Target, a DUF2508 domain-containing protein from Kroppenstedtia: MGLRFFSREKDCKSRFEEIRDEMNATRREWERTKEQLDHLTDPDLVDSAIYRLNSLEKRCVFLMKELKAKEAK

Starting design, a 73-residue minibinder: SAELAREILQELLRLRRALIFTVLNGDPPEKVIAESKAALRFVRENPGKFGARDRRRVEATAAVLGEFVEVLE

This is the structural model for those sequences.
């Protein structure tokens, strides 16, 4: 062991920080997808973009439920 | 009509985005929840206003908004 530490512990995020980071990443992907949608005309591509947006937001719903479950403890 | 469907989809997407930002910023969500419930009521009360593809898009988008509202209430 000596003078050497594994710095893994300093790089660990709390679960709350992980959820916030994931929500921000999901929001950024949502913004990119929304910009694409605004320029689409093909009906199958429009459907795809809308369902992608819905999928991204379902991830946010899951993350928020996880936050609420931890608070209830 | 197609114009109505597009308007409703944009409003639903705007409201979902606004709810994400209330959570990320730590803002009280009550105003956006109230607006979201009004939009959901409109969709529920106007089922014959859309063609089949637009109806599926609107209903799927509204369902996700409803889940967001339920989690945040």
């Amino acid at each position: 062991m000596g003078l050497r530490f594994f710095s893994r512990e300093k790089d660990c995020k709390s679960r709350f920080e992980e959820i916030r980071d994931e929500m921000n990443a999901t929001r950024r992907e949502w913004e990119r997808t929304k910009e694409q949608l605004d320029h689409l005309t093909d009906p199958d591509l429009v459907d795809s973009a809308i369902y992608r947006l819905n999928s991204l937001e379902k991830r946010c719903v899951f993350l928020m439920k996880e936050l609420k479950a931890k608070e209830a403890k | 009509s197609a114009e109505l469907a597009r308007e409703i989809l944009q409003e639903l997407l705007r409201l979902r985005r606004a709810l994400i930002f209330t959570v990320l910023n730590g803002d009280p969500p009550e105003k956006v929840i109230a607006e979201s419930k009004a939009a959901l009521r409109f969709v529920r009360e106007n089922p014959g206003k859309f063609g089949a593809r637009d109806r599926r898009r609107v209903e799927a988008t509204a369902a996700v908004l409803g889940e967001f509202v339920e989690v945040l209430e």

The site is a helical surface running from Arg20 to Lys68 of the target. It mixes nonpolar side chains (Met23, Trp30, Ile50, Leu53, Val61, Met64) with acidic ones (Glu31, Asp44, Asp47, Glu57) and basic ones (Arg27, Lys34, Lys58). The binder meets it with helices 1 and 3. All structures and binding changes here are computed predictions, with no measurement to confirm them. Each variant mutates the baseline, meaning the best design so far, which at first is the starting design.

R57K/L72R/E73L is predicted to impair binding severely. In helix 3, the binder's Arg57 hydrogen-bonds to the backbone of target Pro43, lies against Val46 and Ile50, and forms a salt bridge with Asp47. Lysine keeps the bridge and Ile50 but trades Pro43 and Val46 for Tyr51. The new Arg72 still rests on target Met64, placing a charge beside a nonpolar side chain, while position 73 stays marginal. The loss cannot be assigned to one mutation.

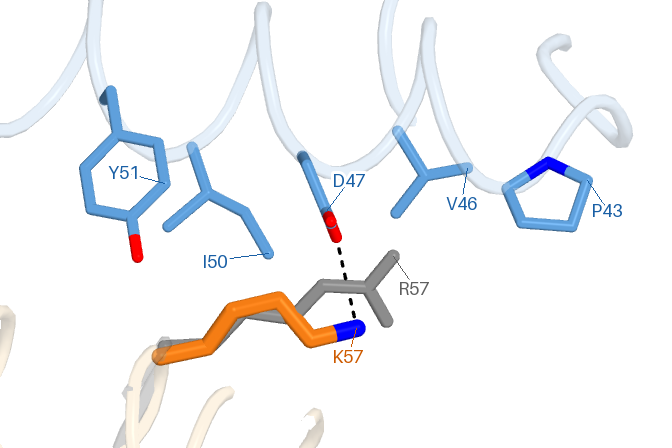
R57K near target Pro43, Val46, Asp47, Ile50 and Tyr51, with the old side chain in gray, the new one in orange and target residues in blue. Each close-up shows one of several predicted models, with close polar atoms joined by dashes; the text counts only contacts that most of the models share.

R17M/A60F ranks far worse than the baseline. The binder's Arg17, in helix 1, lies on target Trp30 and pairs with Glu31. Methionine touches Trp30 and Arg27 but has no charge to offer the glutamate. In helix 3, Phe60 reaches target Tyr51 and Asn54, which alanine only grazed, while binder Ile20, Val23 and Leu24 each lose some packing. The missing salt bridge, the added bulk or both could be responsible.

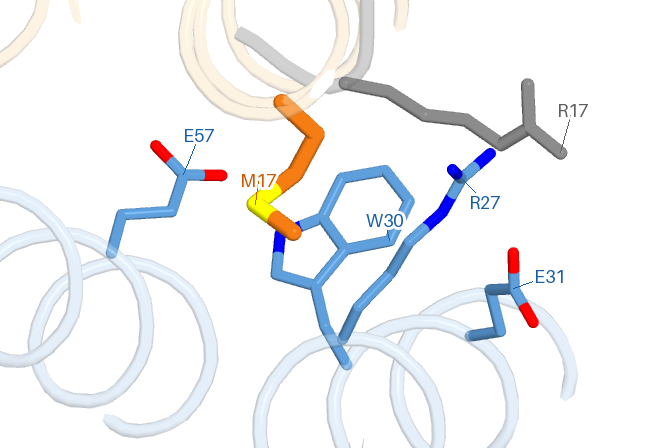
R17M with target Arg27, Trp30, Glu31 and Glu57.

With E67P, the modelled interaction gets much weaker. The binder's Glu67 packs against target Lys58 and Val61 and forms a salt bridge with the lysine, whereas proline only brushes Val61. Proline also lacks the backbone NH that a helix needs, so distortion of helix 3 may add to the cost of the lost charge pair.

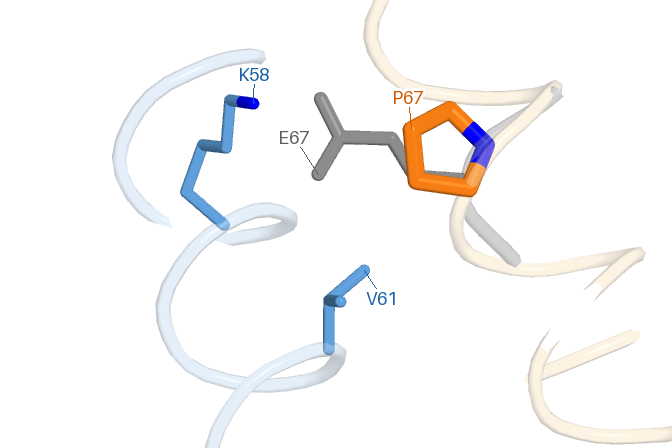
E67P beside target Lys58 and Val61.

R53L is predicted to impair binding sharply. From helix 3, the binder's Arg53 forms salt bridges with target Asp44 and Asp47, and both packs against Pro43 and hydrogen-bonds to its backbone. Leucine scarcely reaches Asp47 and replaces none of this. This acidic patch appears to need a long, positively charged hydrogen-bond donor.

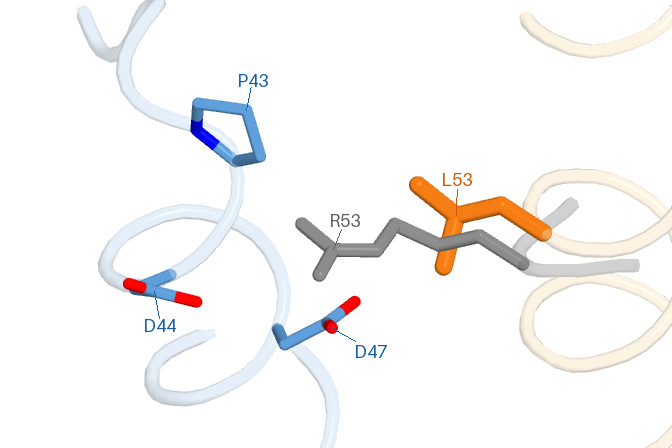
R53L facing target Pro43, Asp44 and Asp47.

R56Q/R57K/V64I ranks worse. The binder's Gln56 gains a hydrogen bond to target Tyr51, and Ile64 covers Asn54, Glu57 and Lys58 just as valine did. Lys57 retains target Asp47 but lets go of Pro43, Val46 and Ile50. Lysine here has now featured in two unfavorable variants, although never on its own.

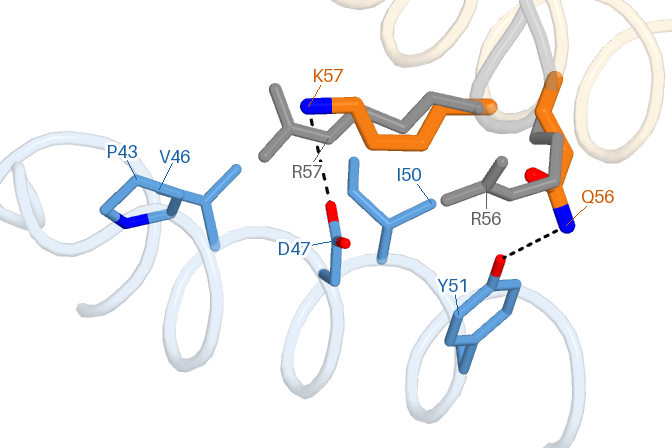
R57K and R56Q with target Pro43, Val46, Asp47, Ile50 and Tyr51.

The modelled interaction gets weaker with R17K. The binder's lysine still lies on target Trp30, but in this model it loses Glu31, salt bridge included. Since the charge is unchanged, the result suggests that the charge must also reach its partner, which arginine's longer side chain and broad guanidinium group may do more readily.

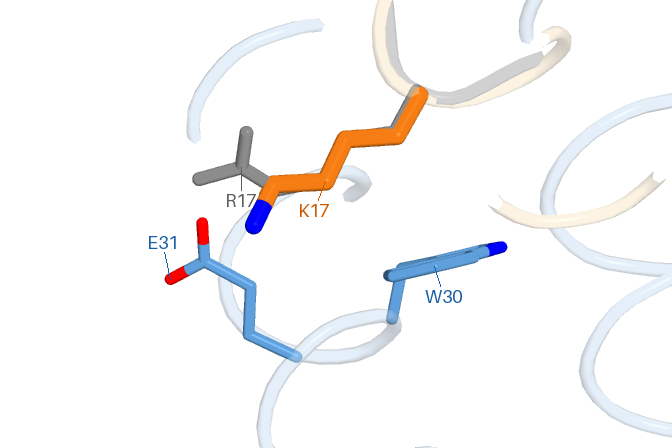
R17K next to target Trp30 and Glu31.

For R16P/F21L, the ranking is far worse. The binder's Arg16 hydrogen-bonds to target Asn54 and pairs with Glu57, while proline makes no lasting contact. Leu21 rests on target Arg27 as phenylalanine did. The whole pose shifts, separating binder Gln10 and Leu13 from target Lys34 and breaking the bond from binder Arg53 to the Pro43 backbone. A proline disrupting helix 1 would plausibly explain such widespread changes.

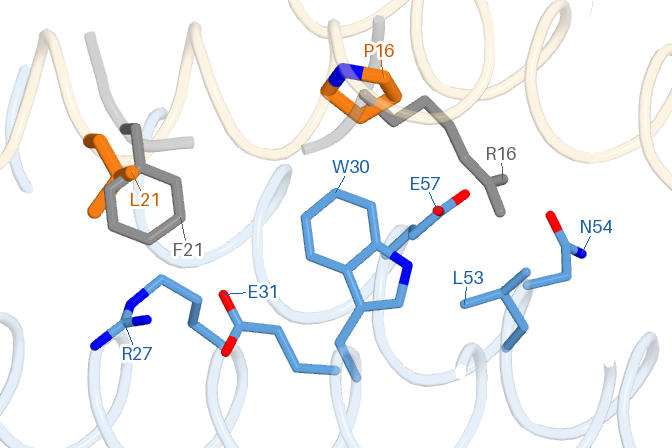
R16P and F21L with target Arg27, Trp30, Glu31, Leu53, Asn54 and Glu57.

F21N/T61S/E73Q is predicted to improve binding and becomes the baseline. Where the binder's Phe21 simply lay against target Arg27, asparagine hydrogen-bonds to it, a natural match for a side chain rich in donors. Binder Leu24 now touches that arginine too. Ser61 makes only glancing contact with target Asn54, and Gln73, at the binder's tail, gains a backbone hydrogen bond with target Lys68. The three mutations share the credit.

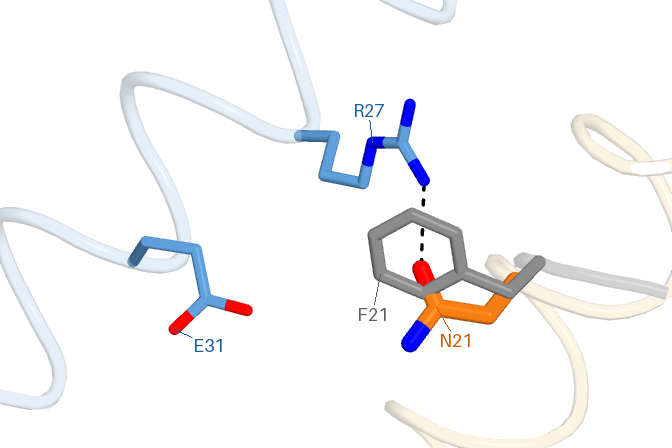
F21N near target Arg27 and Glu31.

N21Y/V64A/L72A ranks worse than this new baseline. The binder's Tyr21 exchanges the hydrogen bond to target Arg27 for packing, and bonds to Glu31 instead. In helix 3, Ala64 no longer reaches target Asn54, Glu57 or Lys58, and Ala72 hardly touches Met64. Trimming both nonpolar side chains probably leaves the helix less well seated, though the tyrosine may also contribute.

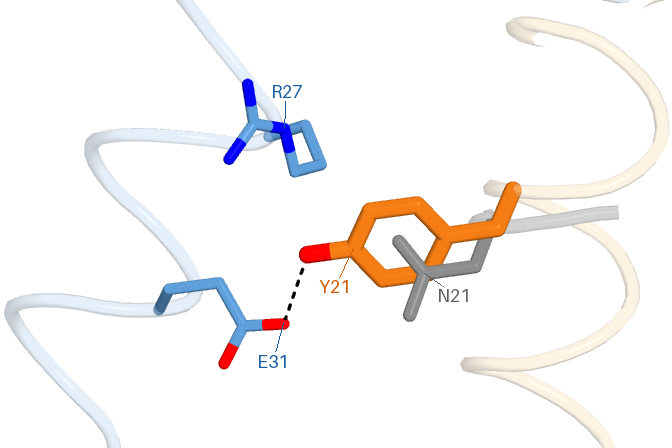
N21Y near target Arg27 and Glu31.

R53G/L72F makes the modelled interaction much weaker. Glycine removes everything the binder's Arg53 did at target Pro43, Asp44 and Asp47, and nearby binder Arg57 also loses its bond to the Pro43 backbone. Phe72 stays on target Met64, as leucine did. Given the result for R53L alone, the missing arginine is the likelier cause.

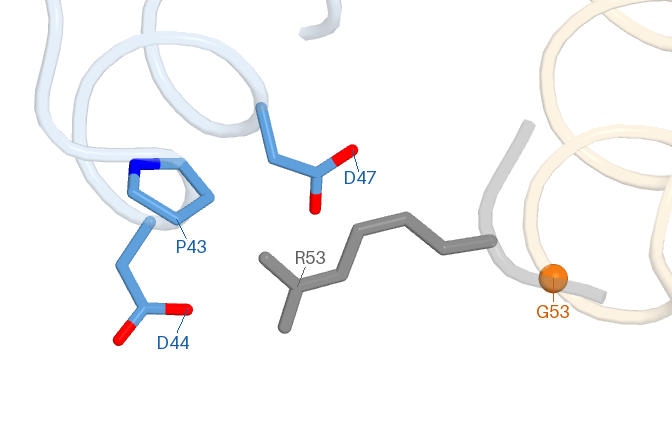
R53G with target Pro43, Asp44 and Asp47.

F68M ranks better and is carried forward. In helix 3, the binder's Phe68 sits against target Cys60, Val61 and Met64, whereas methionine contacts Glu57 and Met64. Binder Ile20 also loses some packing. A flexible chain may fit here more easily than a rigid ring, but the contacts do not themselves explain the gain.

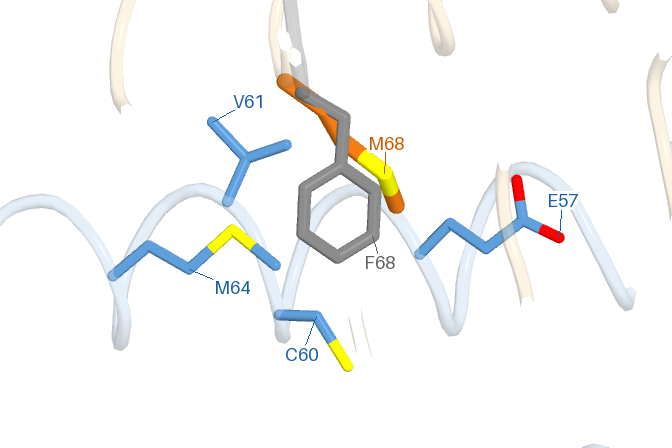
F68M among target Glu57, Cys60, Val61 and Met64.

V64G/L72Y/Q73M is predicted to impair binding heavily. Glycine gives up the packing of binder Val64 on target Asn54, Glu57 and Lys58, and nearby binder Glu67 loses its packing on Lys58 and Val61. Tyr72 remains on target Met64, and position 73 stays peripheral. Glycine both leaves a gap and tends to loosen a helix, making it a likely, though unproven, source of the loss.

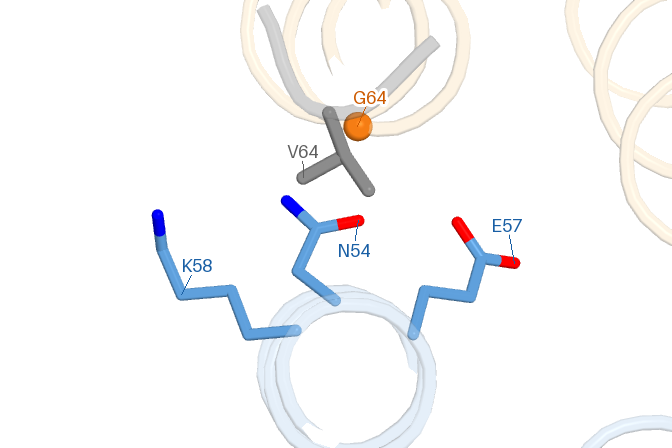
V64G opposite target Asn54, Glu57 and Lys58.

The modelled interaction gets weaker with K37S. This position is in the binder's helix 2, and neither lysine nor serine holds a contact with the target. The interface offers no explanation, so an indirect effect through helix stability or overall charge is only a guess.

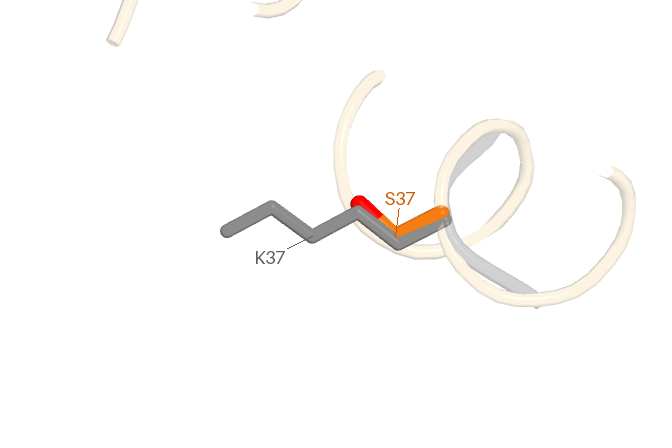
K37S, with no target residue near enough to be drawn.

R16A/L19I is predicted to improve binding and becomes the baseline. The binder's Ala16 still touches target Glu57, but arginine's salt bridge there and its hydrogen bond to Asn54 are gone. Ile19 packs on target Met64, which leucine only skimmed. Elsewhere, binder Leu9 reaches target Ile50 and binder Gln10 bonds to Lys34, although binder Arg17 now sits near that like-charged lysine. Helix 1 may be settling more favorably, with neither mutation isolated. Arg16 is evidently dispensable in this setting, which suggests that proline did more harm earlier than the lost arginine did.

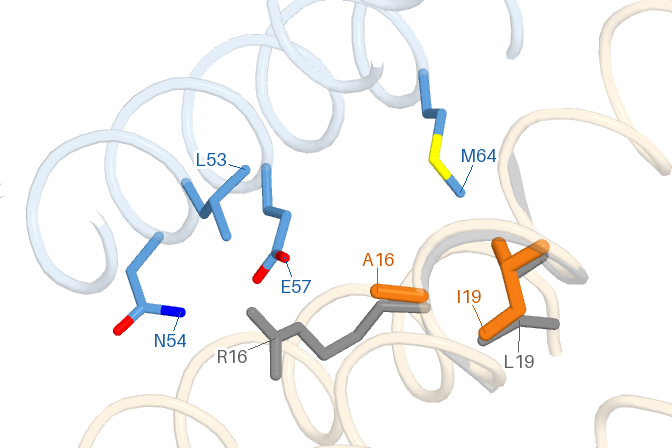
R16A and L19I with target Leu53, Asn54, Glu57 and Met64.

R57N leaves predicted binding essentially unchanged, and the baseline stays. The binder's asparagine hydrogen-bonds to target Asp47 and keeps the packing on Ile50, giving up the salt bridge, Val46 and the bond to Pro43. A neutral donor therefore seems sufficient here, and those lost contacts alone are unlikely to explain the earlier R57K variants.

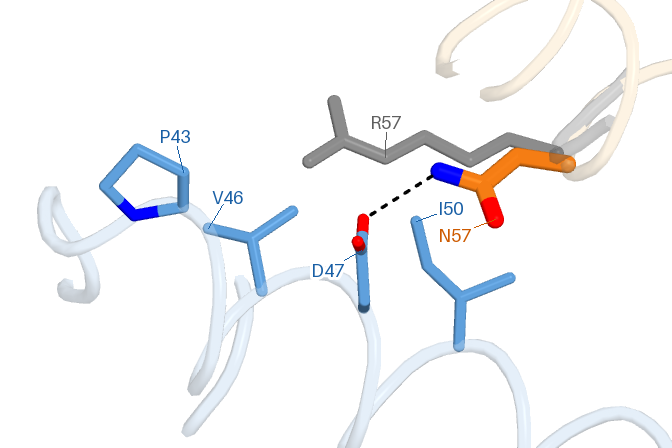
R57N with target Pro43, Val46, Asp47 and Ile50.

L13I/Q73K ranks about level with the baseline and is not kept. The binder's Ile13 packs against target Trp30, Lys34 and Leu53 just as leucine does, so this spot seems to accept either shape. Lys73 preserves the backbone hydrogen bond with target Lys68, consistent with a contact that depends little on the side chain. Binder Gln10 loses its bond to target Lys34 without an evident net cost.

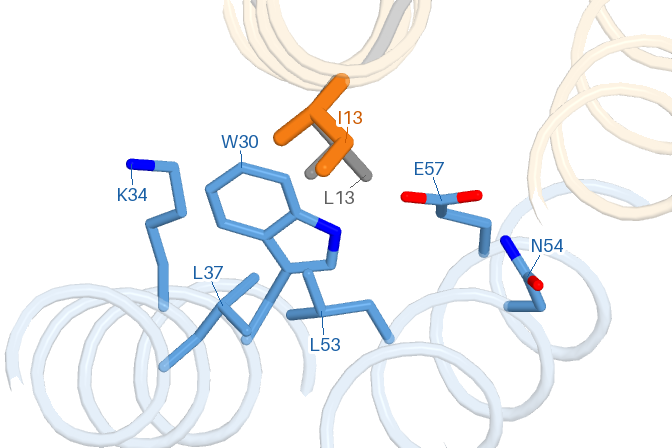
L13I amid target Trp30, Lys34, Leu37, Leu53, Asn54 and Glu57.

With R17K/R57N/A60G, the modelled interaction is about as strong as before, so the baseline is retained. This time the binder's Lys17 keeps both target Trp30 and the salt bridge to Glu31, and it avoids arginine's close approach to Lys34. That may be why a mutation that was unfavorable earlier is tolerated here. Asn57 again engages target Asp47 and Ile50, while Gly60, like alanine, only grazes Asn54.

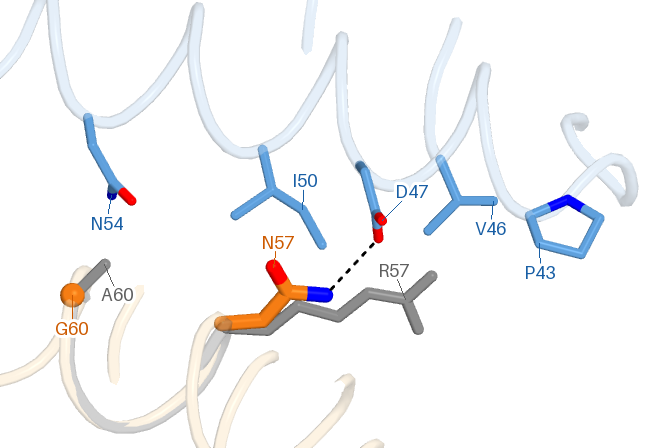
R57N and A60G with target Pro43, Val46, Asp47, Ile50 and Asn54.

The best design overall carries R16A/L19I/F21N/T61S/F68M/E73Q. It ranks far better than the starting design, and its interface is predicted with confidence.

Final design: SAELAREILQELLRLARAIINTVLNGDPPEKVIAESKAALRFVRENPGKFGARDRRRVEASAAVLGEMVEVLQ

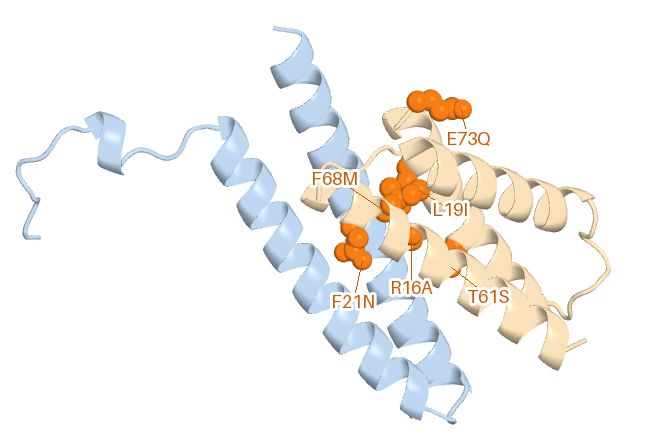
The final complex, with the target in pale blue, the binder in pale orange and side chains that differ from the start as orange spheres.

Against this target, the predictions favor nonpolar packing supported by well-placed charges. The clearest need is arginine at binder position 53, facing target Pro43, Asp44 and Asp47. They also favor a positive side chain at binder 17 that reaches target Glu31 while lying on Trp30, and glutamate at binder 67 opposite target Lys58. Binder 57 can serve target Asp47 and Ile50 with either arginine or asparagine.

For packing, the predictions favor leucine or isoleucine at binder 13 against target Trp30 and Leu53, and methionine over phenylalanine at binder 68. The best model surrounds target Met23 and Met64 with aliphatic side chains from binder positions 19, 20, 23, 24, 71 and 72, and keeps binder Val64 on target Glu57. Alanine at binder 16 and asparagine at binder 21, the latter bonding to target Arg27, are supported only as parts of combined mutations.

The predictions argue against proline in either contact helix, against stripping the charge from binder 53, and against serine in place of binder Lys37, even though it lies outside the interface. Shrinking binder Val64, placing lysine at 57, enlarging Ala60 to phenylalanine and replacing Leu72 also call for caution, although each appears only alongside other mutations.